The target is a Peptidase M23 domain-containing protein from Phenylobacterium sp., possibly one domain of a longer chain. The family is best known for zinc enzymes that cut bacterial cell-wall peptides. The binder is a nanobody of 117 residues, and both chains are numbered sequentially from the first residue shown.

Target sequence: MSSFGPKGTGQRNDGVNIRARSGETVRASAAGDVVYAGDQVPGFGNLVLIKHADGWVTAYGHLARIDVKMQDKITQGQQIGQAGATGEVGEPQLHFEVRFAPTPQDRARPIDPMLVLPQ
Starting nanobody sequence: QVQLVESGGGLVQSGDSLRLSCTASGRSLRSFDVGWYRQAPGKRRELVADIEFGGNTTYADSVKGRFTISRDNTKDTVYLQMNSLKPEDTAVYYCNAFSFSSDADYWGKGTQVTVSS

Co-folded model of the target and the binder:
Amino acid sequence: MSSFGPKGTGQRNDGVNIRARSGETVRASAAGDVVYAGDQVPGFGNLVLIKHADGWVTAYGHLARIDVKMQDKITQGQQIGQAGATGEVGEPQLHFEVRFAPTPQDRARPIDPMLVLPQ
Amino acid sequence: QVQLVESGGGLVQSGDSLRLSCTASGRSLRSFDVGWYRQAPGKRRELVADIEFGGNTTYADSVKGRFTISRDNTKDTVYLQMNSLKPEDTAVYYCNAFSFSSDADYWGKGTQVTVSS
Repeated sequence: MSSFGPKGTGQRNDGVNIRARSGETVRASAAGDVVYAGDQVPGFGNLVLIKHADGWVTAYGHLARIDVKMQDKITQGQQIGQAGATGEVGEPQLHFEVRFAPTPQDRARPIDPMLVLPQ
Repeated sequence: QVQLVESGGGLVQSGDSLRLSCTASGRSLRSFDVGWYRQAPGKRRELVADIEFGGNTTYADSVKGRFTISRDNTKDTVYLQMNSLKPEDTAVYYCNAFSFSSDADYWGKGTQVTVSS
């Protein structure tokens, strides 16, 4: 699976790709509001974005199924979908991103999830 | 690559309306956050309005209720409707597009808006 950063092809992985079984439950990493649920971002397949407190955003891509809608309020650990292989991937996996916006006027930019996830 | 072209600027009087357009070529704006920024002489560039690819909008306090940002993804165009213009709205207005998938910004060259009293 791919890690965060340059891929050696001139492309970047803005998150981590975690091998998963198709249909495996995907849960929100923290409480927040759903700000996107759809399939219109090239390469991501079925995608959920959740905006959290203090400028944090998480992304959950390649889902087989989206279980939430725009503007839903989400609690930590709530099921938001199921892992799949939608988009431009060849096997079931979760694409997970963490993004941060230092101020409300800044765009949220990707951060290596391994720097901010609990161990 | 994305190229952005702004249009619709000009000289108007206080109380008038203008509609700015930002049109992209090269790639679809469907997965871009698009924003309008402005810079007046002697001031820092500031966010005016932003529309995320999911549809959420953000406005600067100074323009809320007067300006409306919208997008037409079939034309790869983002609009800024500016109503009840004031002299303090005088600035160069810049379109910015941010690609979620490539984490890259693109800027237009700007269009001048001048509001006389």

The site posed a mixed chemical problem. One part is greasy, with Y36, V41, F44 and L49 of the target offering hydrophobic surface. Close by lies a strongly basic patch built from R99, R107 and R109, with K51 adding another positive charge, and the acidic D14 sits near enough to complicate any simple plan of answering arginines with acids. A binder here had to bury nonpolar side chains in one place and satisfy charge in another, often with neighboring residues of the same loop.

The starting nanobody divided the work among its loops. In CDR2, F53 sat against Y36, V41 and L49, while D50 and E52 formed salt bridges with R107 and K51. In CDR3, F100 covered F44, L49 and R99, F98 lay against R107 and R109, and D103 and D105 both paired with R109. Every structure and every outcome described here was calculated, and none was measured at the bench.

## Trial 1: E to D at position 52

Within the binder, the E to D change at position 52, in CDR2, was predicted not to alter its affinity for the target, so the starting design remained the best design so far. E52 had formed a salt bridge with the target's K51. D52 kept the negative charge on a shorter side chain and held no lasting contact with the target. Elsewhere, the side chain of the binder's N56 gained a hydrogen bond to the backbone of V35. The likely reading is that the K51 salt bridge contributed little here, or that the new bond made up for it.

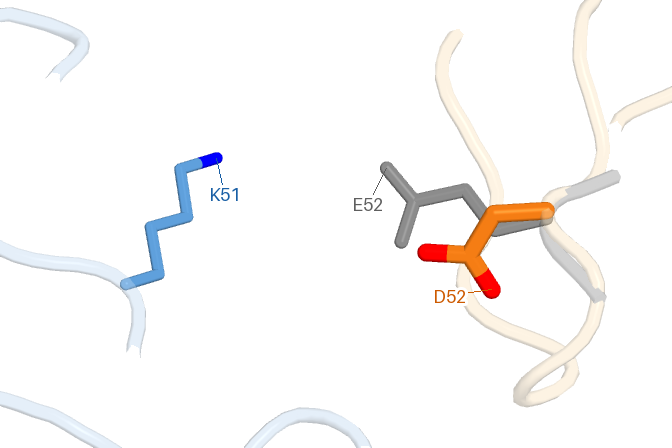
E to D at position 52 of the binder, with the old side chain in gray, the new one in orange and the target's K51 in blue. These views use one predicted model apiece and draw its polar contacts as dashes; the description keeps to bonds found in a majority of the models.

## Trial 2: F to M at position 100

Under F to M at position 100, in CDR3, predicted affinity for the target held steady, and the best design so far was unchanged. F100 had covered the target's F44, L49 and R99, and its backbone had bonded to R99. M100 kept all of that and also reached V41. The binder's S101 gained a hydrogen bond to the backbone of P42, and D103 a salt bridge with R99. Both side chains are large and nonpolar, which probably explains why one could stand in for the other. The extra contacts brought no predicted gain in this setting.

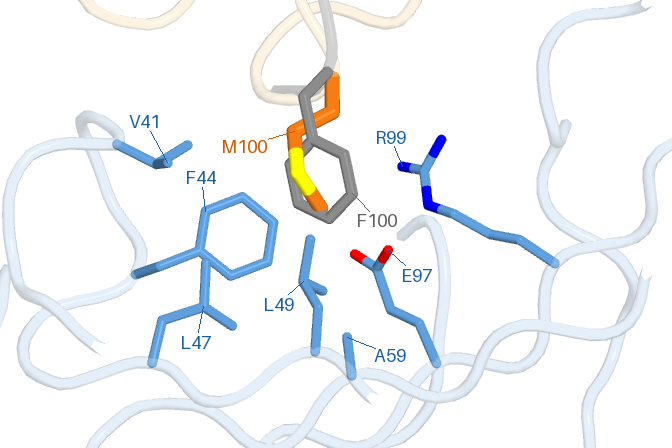
F to M at position 100 of the binder, beside the target's V41, F44, L47, L49, A59, E97 and R99.

## Trial 3: V to L at position 34 and D to N at position 50

Applied to the best design so far, V to L at position 34 in CDR1 together with D to N at position 50 in CDR2 was predicted to be binding-neutral, and neither replacement was carried forward. V34 had only grazed the target's R107, and L34 did the same. D50 had held R107 through a salt bridge, and N50 held it through a hydrogen bond instead. The binder's D33 meanwhile formed its own salt bridge with R107. It seems likely that R107 remained satisfied because a polar partner stayed at position 50 and a second acid moved in.

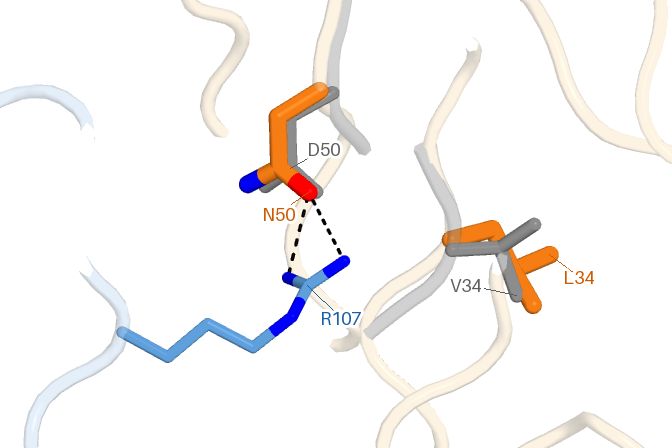
D to N at position 50 and V to L at position 34 of the binder, near the target's R107.

## Trial 4: D to P at position 50

Within the binder, the D to P change at position 50 was predicted to decrease its affinity for the target, and the design before it was kept. The salt bridge from D50 to the target's R107 disappeared, and P50 had no firm contact to offer in its place. The binder's D105 formed a salt bridge with R107, yet the design still ranked worse. Proline's side chain has neither charge nor hydrogen-bonding ability, so the loss of a polar partner for R107 is the probable reason.

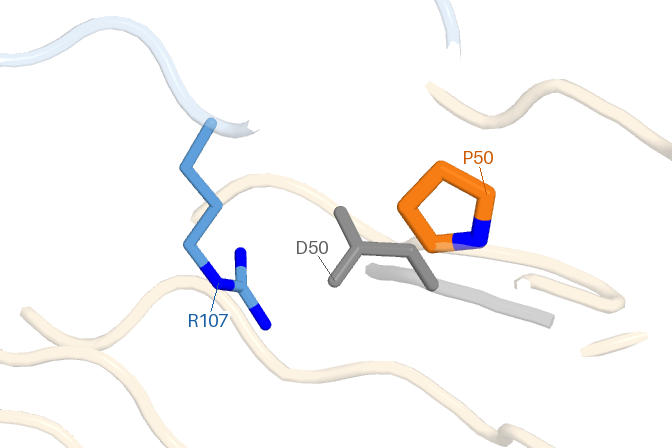
D to P at position 50 of the binder, near the target's R107.

## Trial 5: F to L at position 53 and T to L at position 58

Under F to L at position 53 and T to L at position 58, both in CDR2, predicted affinity for the target went up, and the pair was carried into the best design so far. F53 had rested on the target's Y36, V41 and L49; the smaller L53 kept Y36 and V41 but gave up L49. T58 had no lasting contact, whereas L58 settled against Q105. In CDR3, D103 gained a salt bridge with R99 and a backbone hydrogen bond to R109, while S31 let go of V41. Added nonpolar surface at position 58 may have helped, but the two replacements came together and the credit cannot be divided.

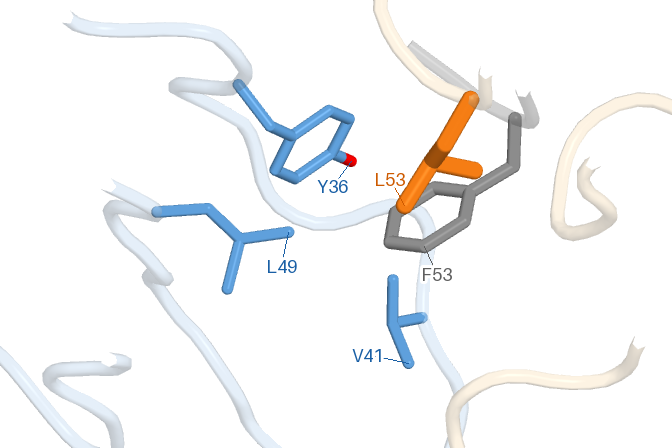
F to L at position 53 of the binder, beside the target's Y36, V41 and L49.

## Trial 6: D to N at position 103

Applied to the best design so far, D to N at position 103, in CDR3, was predicted to favor binding, and N103 was carried forward. D103 had formed salt bridges with the target's R12, R99 and R109, and had also touched P110. N103 gave up those charge pairs but hydrogen-bonded to both D14 and R99, keeping its backbone bond to R109 and its place against P110. In the starting design, D103 had sat close to D14, a residue of like charge. A neutral amide probably suits a spot with an acid on one side and arginines on the other better than a second acid does.

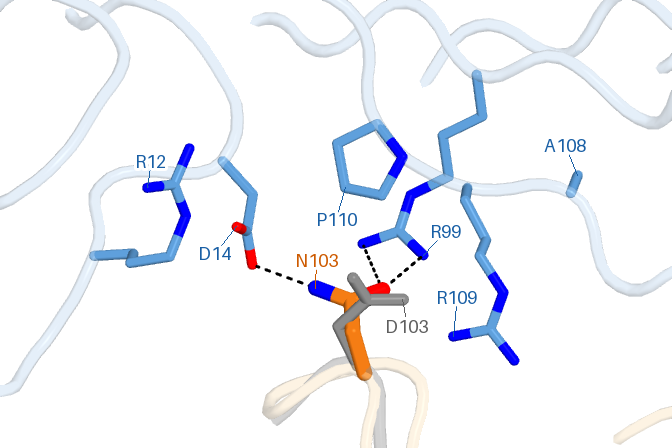
D to N at position 103 of the binder, among the target's R12, D14, R99, A108, R109 and P110.

## Trial 7: V to Q at position 34 and D to W at position 50

Within the binder, the paired change of V to Q at position 34 and D to W at position 50 was predicted to decrease its affinity for the target, so both were set aside. Q34 had no lasting contact, where V34 had lightly touched R107. W50 lay against the target's D106 and R107, replacing the salt bridge from D50 with surface contact, and L53 again reached V41. The probable weakness is the lost charge pairing with R107, though Q34 may have contributed.

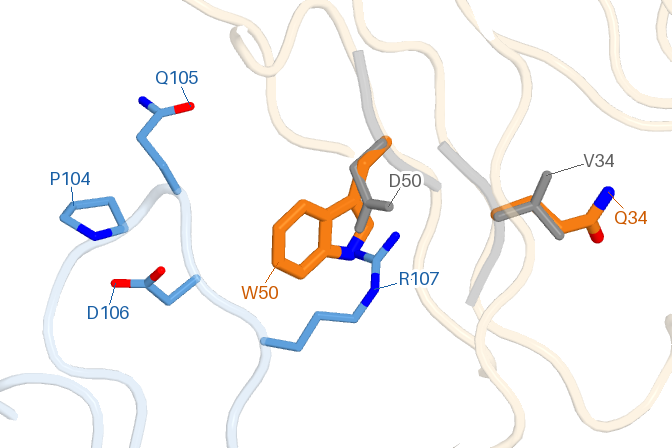
D to W at position 50 and V to Q at position 34 of the binder, near the target's P104, Q105, D106 and R107.

## Trial 8: D to Q at position 33 and G to N at position 54

Under D to Q at position 33 in CDR1 and G to N at position 54 in CDR2, predicted affinity for the target went down by a large margin, and the best design so far stood. The contacts do not explain this. Q33 lay against the target's R107 and gained a backbone hydrogen bond to it, where D33 had made only slight contact. N54 touched V35 and bonded to its backbone, and the binder's Y37 also bonded to R107. The pair looked busier at the interface yet ranked far lower, and this trial cannot say which replacement was at fault.

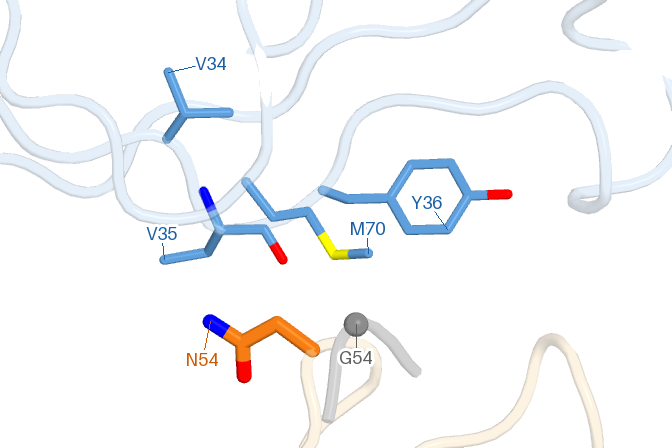
G to N at position 54 of the binder, beside the target's V34, V35, Y36 and M70.

## Trial 9: S to A at position 28

Applied to the best design so far, S to A at position 28, in CDR1, was predicted to be binding-neutral, and S28 was kept. Neither side chain had a lasting contact with the target. Removing a small polar group that lies away from the interface would be expected to matter little.

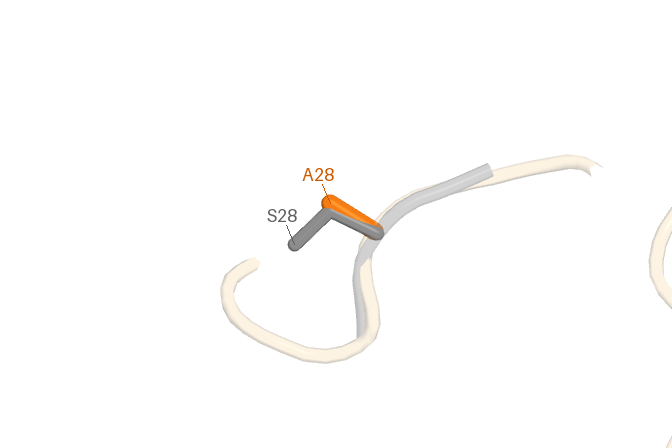
S to A at position 28 of the binder, with no target residue close enough to be drawn.

## Trial 10: L to M at position 58

Within the binder, the L to M change at position 58 was predicted not to alter its affinity for the target, and L58 stayed. L58 had by now only a light touch on the target's P104 and Q105, while M58 rested more fully on P104. Both are nonpolar side chains of similar size, which probably accounts for the tie.

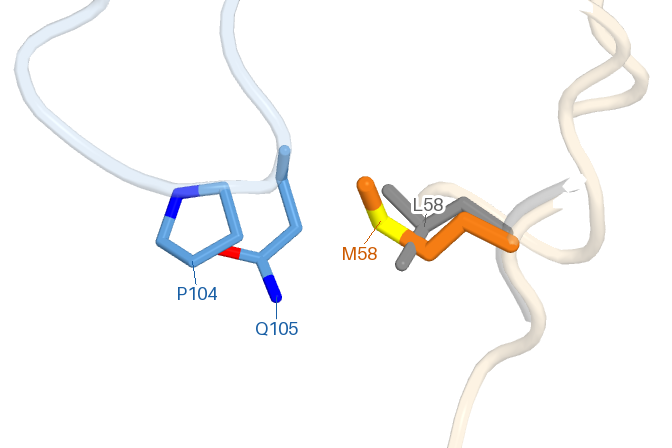
L to M at position 58 of the binder, beside the target's P104 and Q105.

## Trial 11: F to P at position 100 and N to S at position 103

Under F to P at position 100 and N to S at position 103, predicted affinity for the target went down by a large margin, and neither was kept. F100 had covered V41, F44, L49 and R99, and N103 had bonded to D14 and R99. With both replaced, the modelled placement was too uncertain for any new contacts to be read. Losing a large nonpolar side chain and a longer polar one together is a plausible cause, but the trial does not separate them.

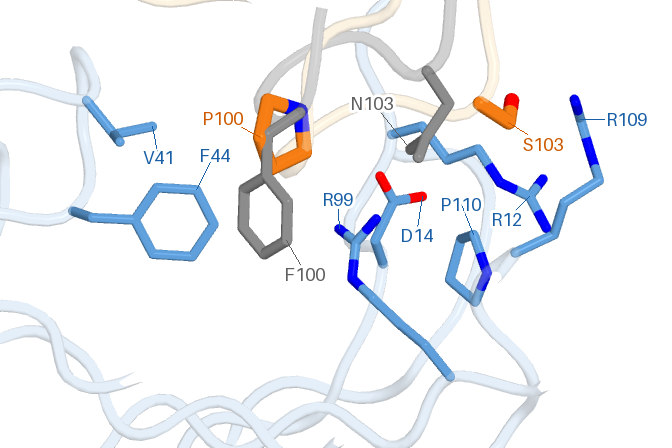
F to P at position 100 and N to S at position 103 of the binder, among the target's R12, D14, V41, F44, R99, R109 and P110.

## Trial 12: F to M at position 100

Applied to the best design so far, F to M at position 100 was predicted to favor binding, and M100 was carried forward. This replacement had been neutral in the starting design; now it was made alongside L53, L58 and N103. M100 kept the contacts of F100 with V41, F44, L49 and R99, including the backbone bond to R99, and added L47. L53 reached V41 again, and the side chain of S101 bonded to the backbone of P42. The added nonpolar contact may account for the gain, while the different result from before suggests that the value of M100 depends on its neighbors.

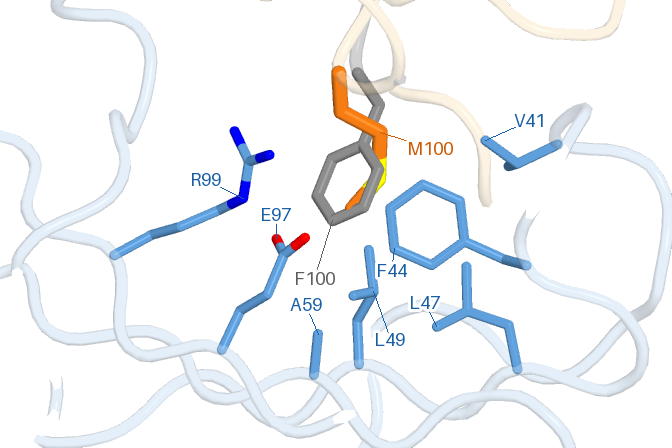
F to M at position 100 of the binder, beside the target's V41, F44, L47, L49, A59, E97 and R99.

## Trial 13: N to R at position 103

Within the binder, the N to R change at position 103 was predicted to decrease its affinity for the target by a large margin, and N103 was retained. R103 formed salt bridges with the target's D14 and E97 and bonded to the backbone of R12. It gave up the bonds to R99 and R109 and the contact with P110. The damage spread: E52 lost K51, L58 lost Q105, and the backbone of M100 lost R99. Another positive charge beside several arginines is the likely problem, even with two acids in reach.

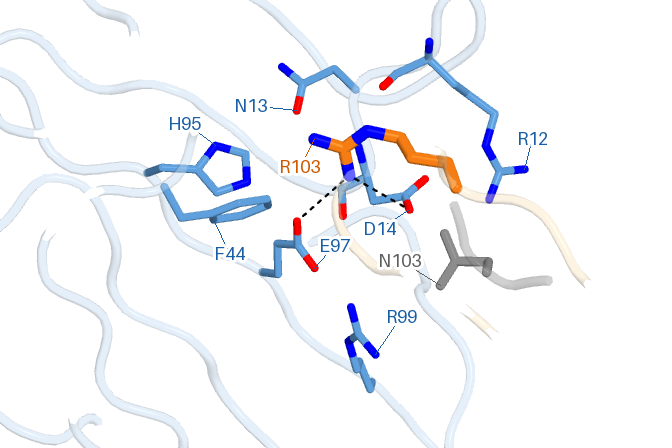
N to R at position 103 of the binder, among the target's R12, N13, D14, F44, H95, E97 and R99.

## Trial 14: D to S at position 33

Under D to S at position 33, predicted affinity for the target held steady, and D33 was kept. Both side chains made only slight contact with the target's R107. The binder's E52 moved its salt bridge from K51 to R107. Because D33 had been doing little, its loss probably cost little. The result also shows that merely removing the acid at this position does not reproduce the large drop seen when Q33 and N54 were tried together.

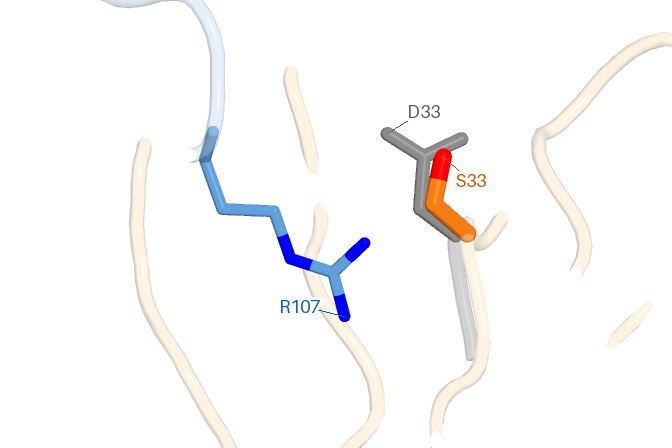
D to S at position 33 of the binder, near the target's R107.

## Trial 15: R to S at position 30 and F to L at position 32

Applied to the best design so far, R to S at position 30 and F to L at position 32, both in CDR1, was predicted to be binding-neutral, and neither was adopted. R30 had only brushed the target's Q40, whereas S30 lay against it and formed a hydrogen bond. Position 32 had no lasting contact before or after. The new bond to Q40 probably added too little to matter.

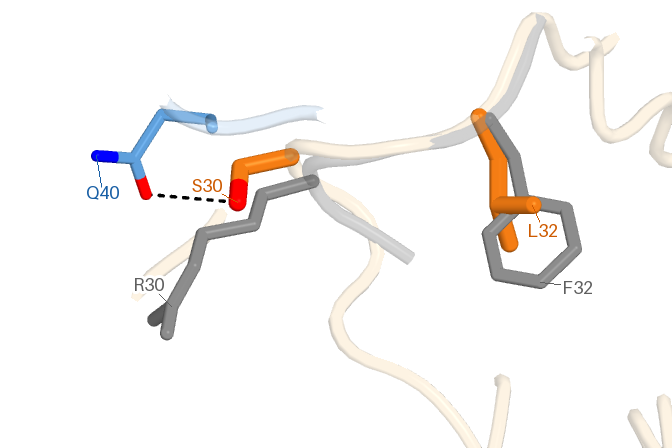
R to S at position 30 and F to L at position 32 of the binder, near the target's Q40.

## Trial 16: R to S at position 30 and S to D at position 99

Within the binder, the paired change of R to S at position 30 and S to D at position 99, in CDR3, was predicted not to alter its affinity for the target, and the earlier design was kept. S30 again bonded to the target's Q40, and position 99 stayed free of lasting contact. N56 gained a bond to Q71, while S101 exchanged its bond to the backbone of P42 for contact with F44. These small gains and losses may simply have balanced.

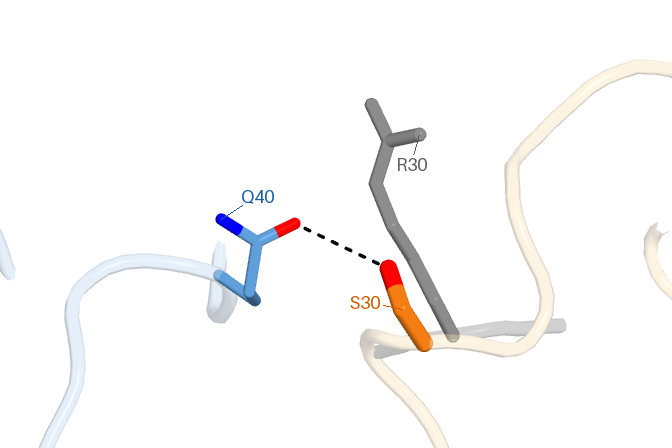
R to S at position 30 of the binder, near the target's Q40.

## Trial 17: R to S at position 30

Under R to S at position 30 alone, predicted affinity for the target held steady, and R30 remained. Both side chains only skimmed the target's Q40, and this time S30 formed no hydrogen bond. With so little contact before or after, a tie is unsurprising.

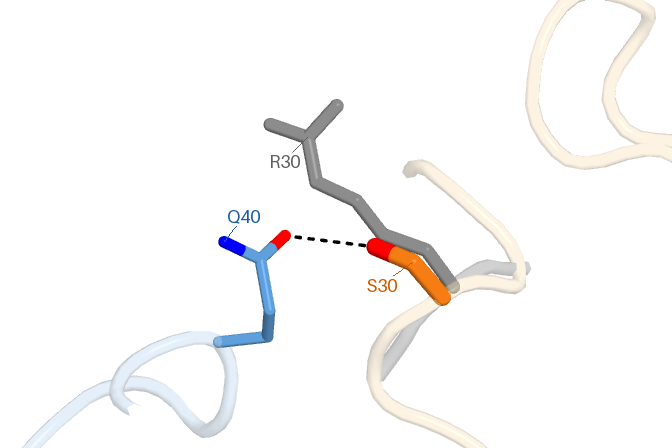
R to S at position 30 of the binder, made alone, near the target's Q40.

## Trial 18: N to G at position 103

Applied to the best design so far, N to G at position 103 was predicted to disfavor binding strongly, and N103 was kept. G103 made only slight contact with the target's R12 and D14, so the bonds to D14, R99 and R109 and the contact with P110 were gone. As with R103, L58 lost Q105 and the backbone of M100 lost R99. A new salt bridge from D105 to R107 did not compensate. Glycine has no side chain with which to replace the amide, which is the probable reason.

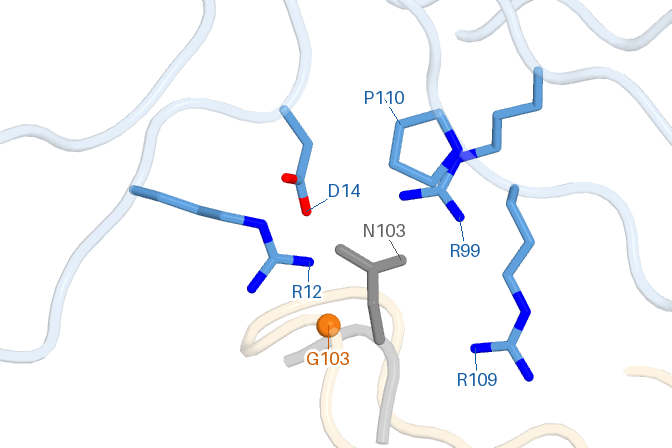
N to G at position 103 of the binder, among the target's R12, D14, R99, R109 and P110.

## Trial 19: L to Y at position 53

Within the binder, the L to Y change at position 53 was predicted to decrease its affinity for the target by a large margin, and L53 was kept. L53 had rested on the target's Y36 and V41. With Y53, the modelled placement was too uncertain to show what replaced those contacts. A larger side chain bearing a polar hydroxyl may fit this nonpolar spot poorly, but the contacts cannot confirm it.

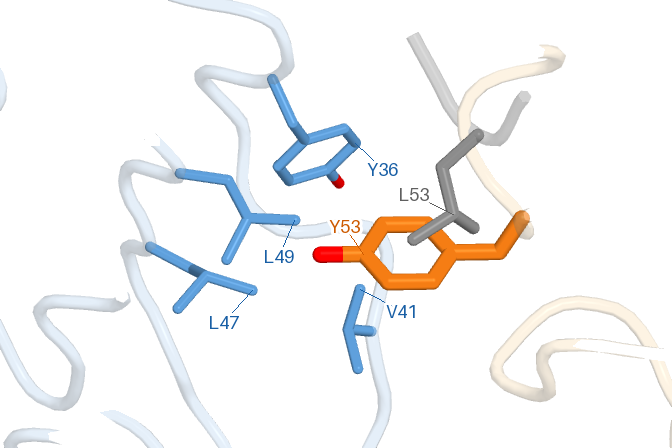
L to Y at position 53 of the binder, beside the target's Y36, V41, L47 and L49.

## The overall best design

The overall best was the design reached in Trial 12, carrying L53, L58, M100 and N103. It was predicted to bind far better than the starting nanobody, with a confidently modelled interface.

Final nanobody sequence: QVQLVESGGGLVQSGDSLRLSCTASGRSLRSFDVGWYRQAPGKRRELVADIELGGNTLYADSVKGRFTISRDNTKDTVYLQMNSLKPEDTAVYYCNAFSMSSNADYWGKGTQVTVSS

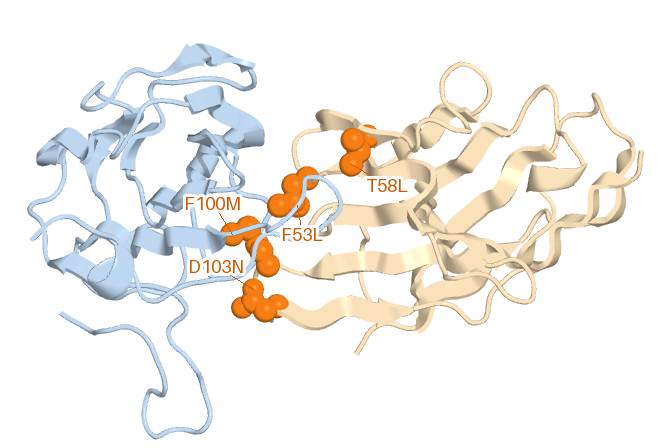
The whole final complex, with the target in pale blue, the binder in pale orange and the side chains that differ from the start shown as orange spheres.

## What this target wants from a binder

The predictions favor a binder that treats the greasy and basic parts of this site differently. Position 103 was the most sensitive to single replacements. It favored asparagine, a neutral polar side chain able to serve both D14 and R99. Aspartate was workable but weaker, while arginine and glycine were each strongly disfavored. Serine failed only in company with P100, so its own effect is unknown.

Position 100 wants a large, nonpolar side chain over V41, F44 and L49. Phenylalanine served, and methionine was better once the neighboring replacements were in place. Proline is best avoided, with the caution that it was tried only alongside S103. Position 53 favors leucine against Y36 and V41, and tyrosine there was strongly disfavored. Position 58 accepts leucine or methionine near P104 and Q105, although the gain on introducing L58 was shared with L53.

Position 50 should offer R107 a polar partner: aspartate worked, and asparagine held level when paired with L34. Proline was worse, as was tryptophan when paired with Q34. Positions 28, 30 and 33 tolerated small side chains without predicted gain, and E52 could be shortened at no clear cost. The combination of Q33 and N54 is best avoided, for reasons the contacts leave open. N96, F98 and D105 also meet the arginines in the final model, but they were never varied, so their importance remains an inference.

The broader lesson is that more contacts did not reliably mean a better prediction. What the predictions favor is nonpolar bulk where the target is greasy, polar partners for its arginines, and no added positive charge beside them.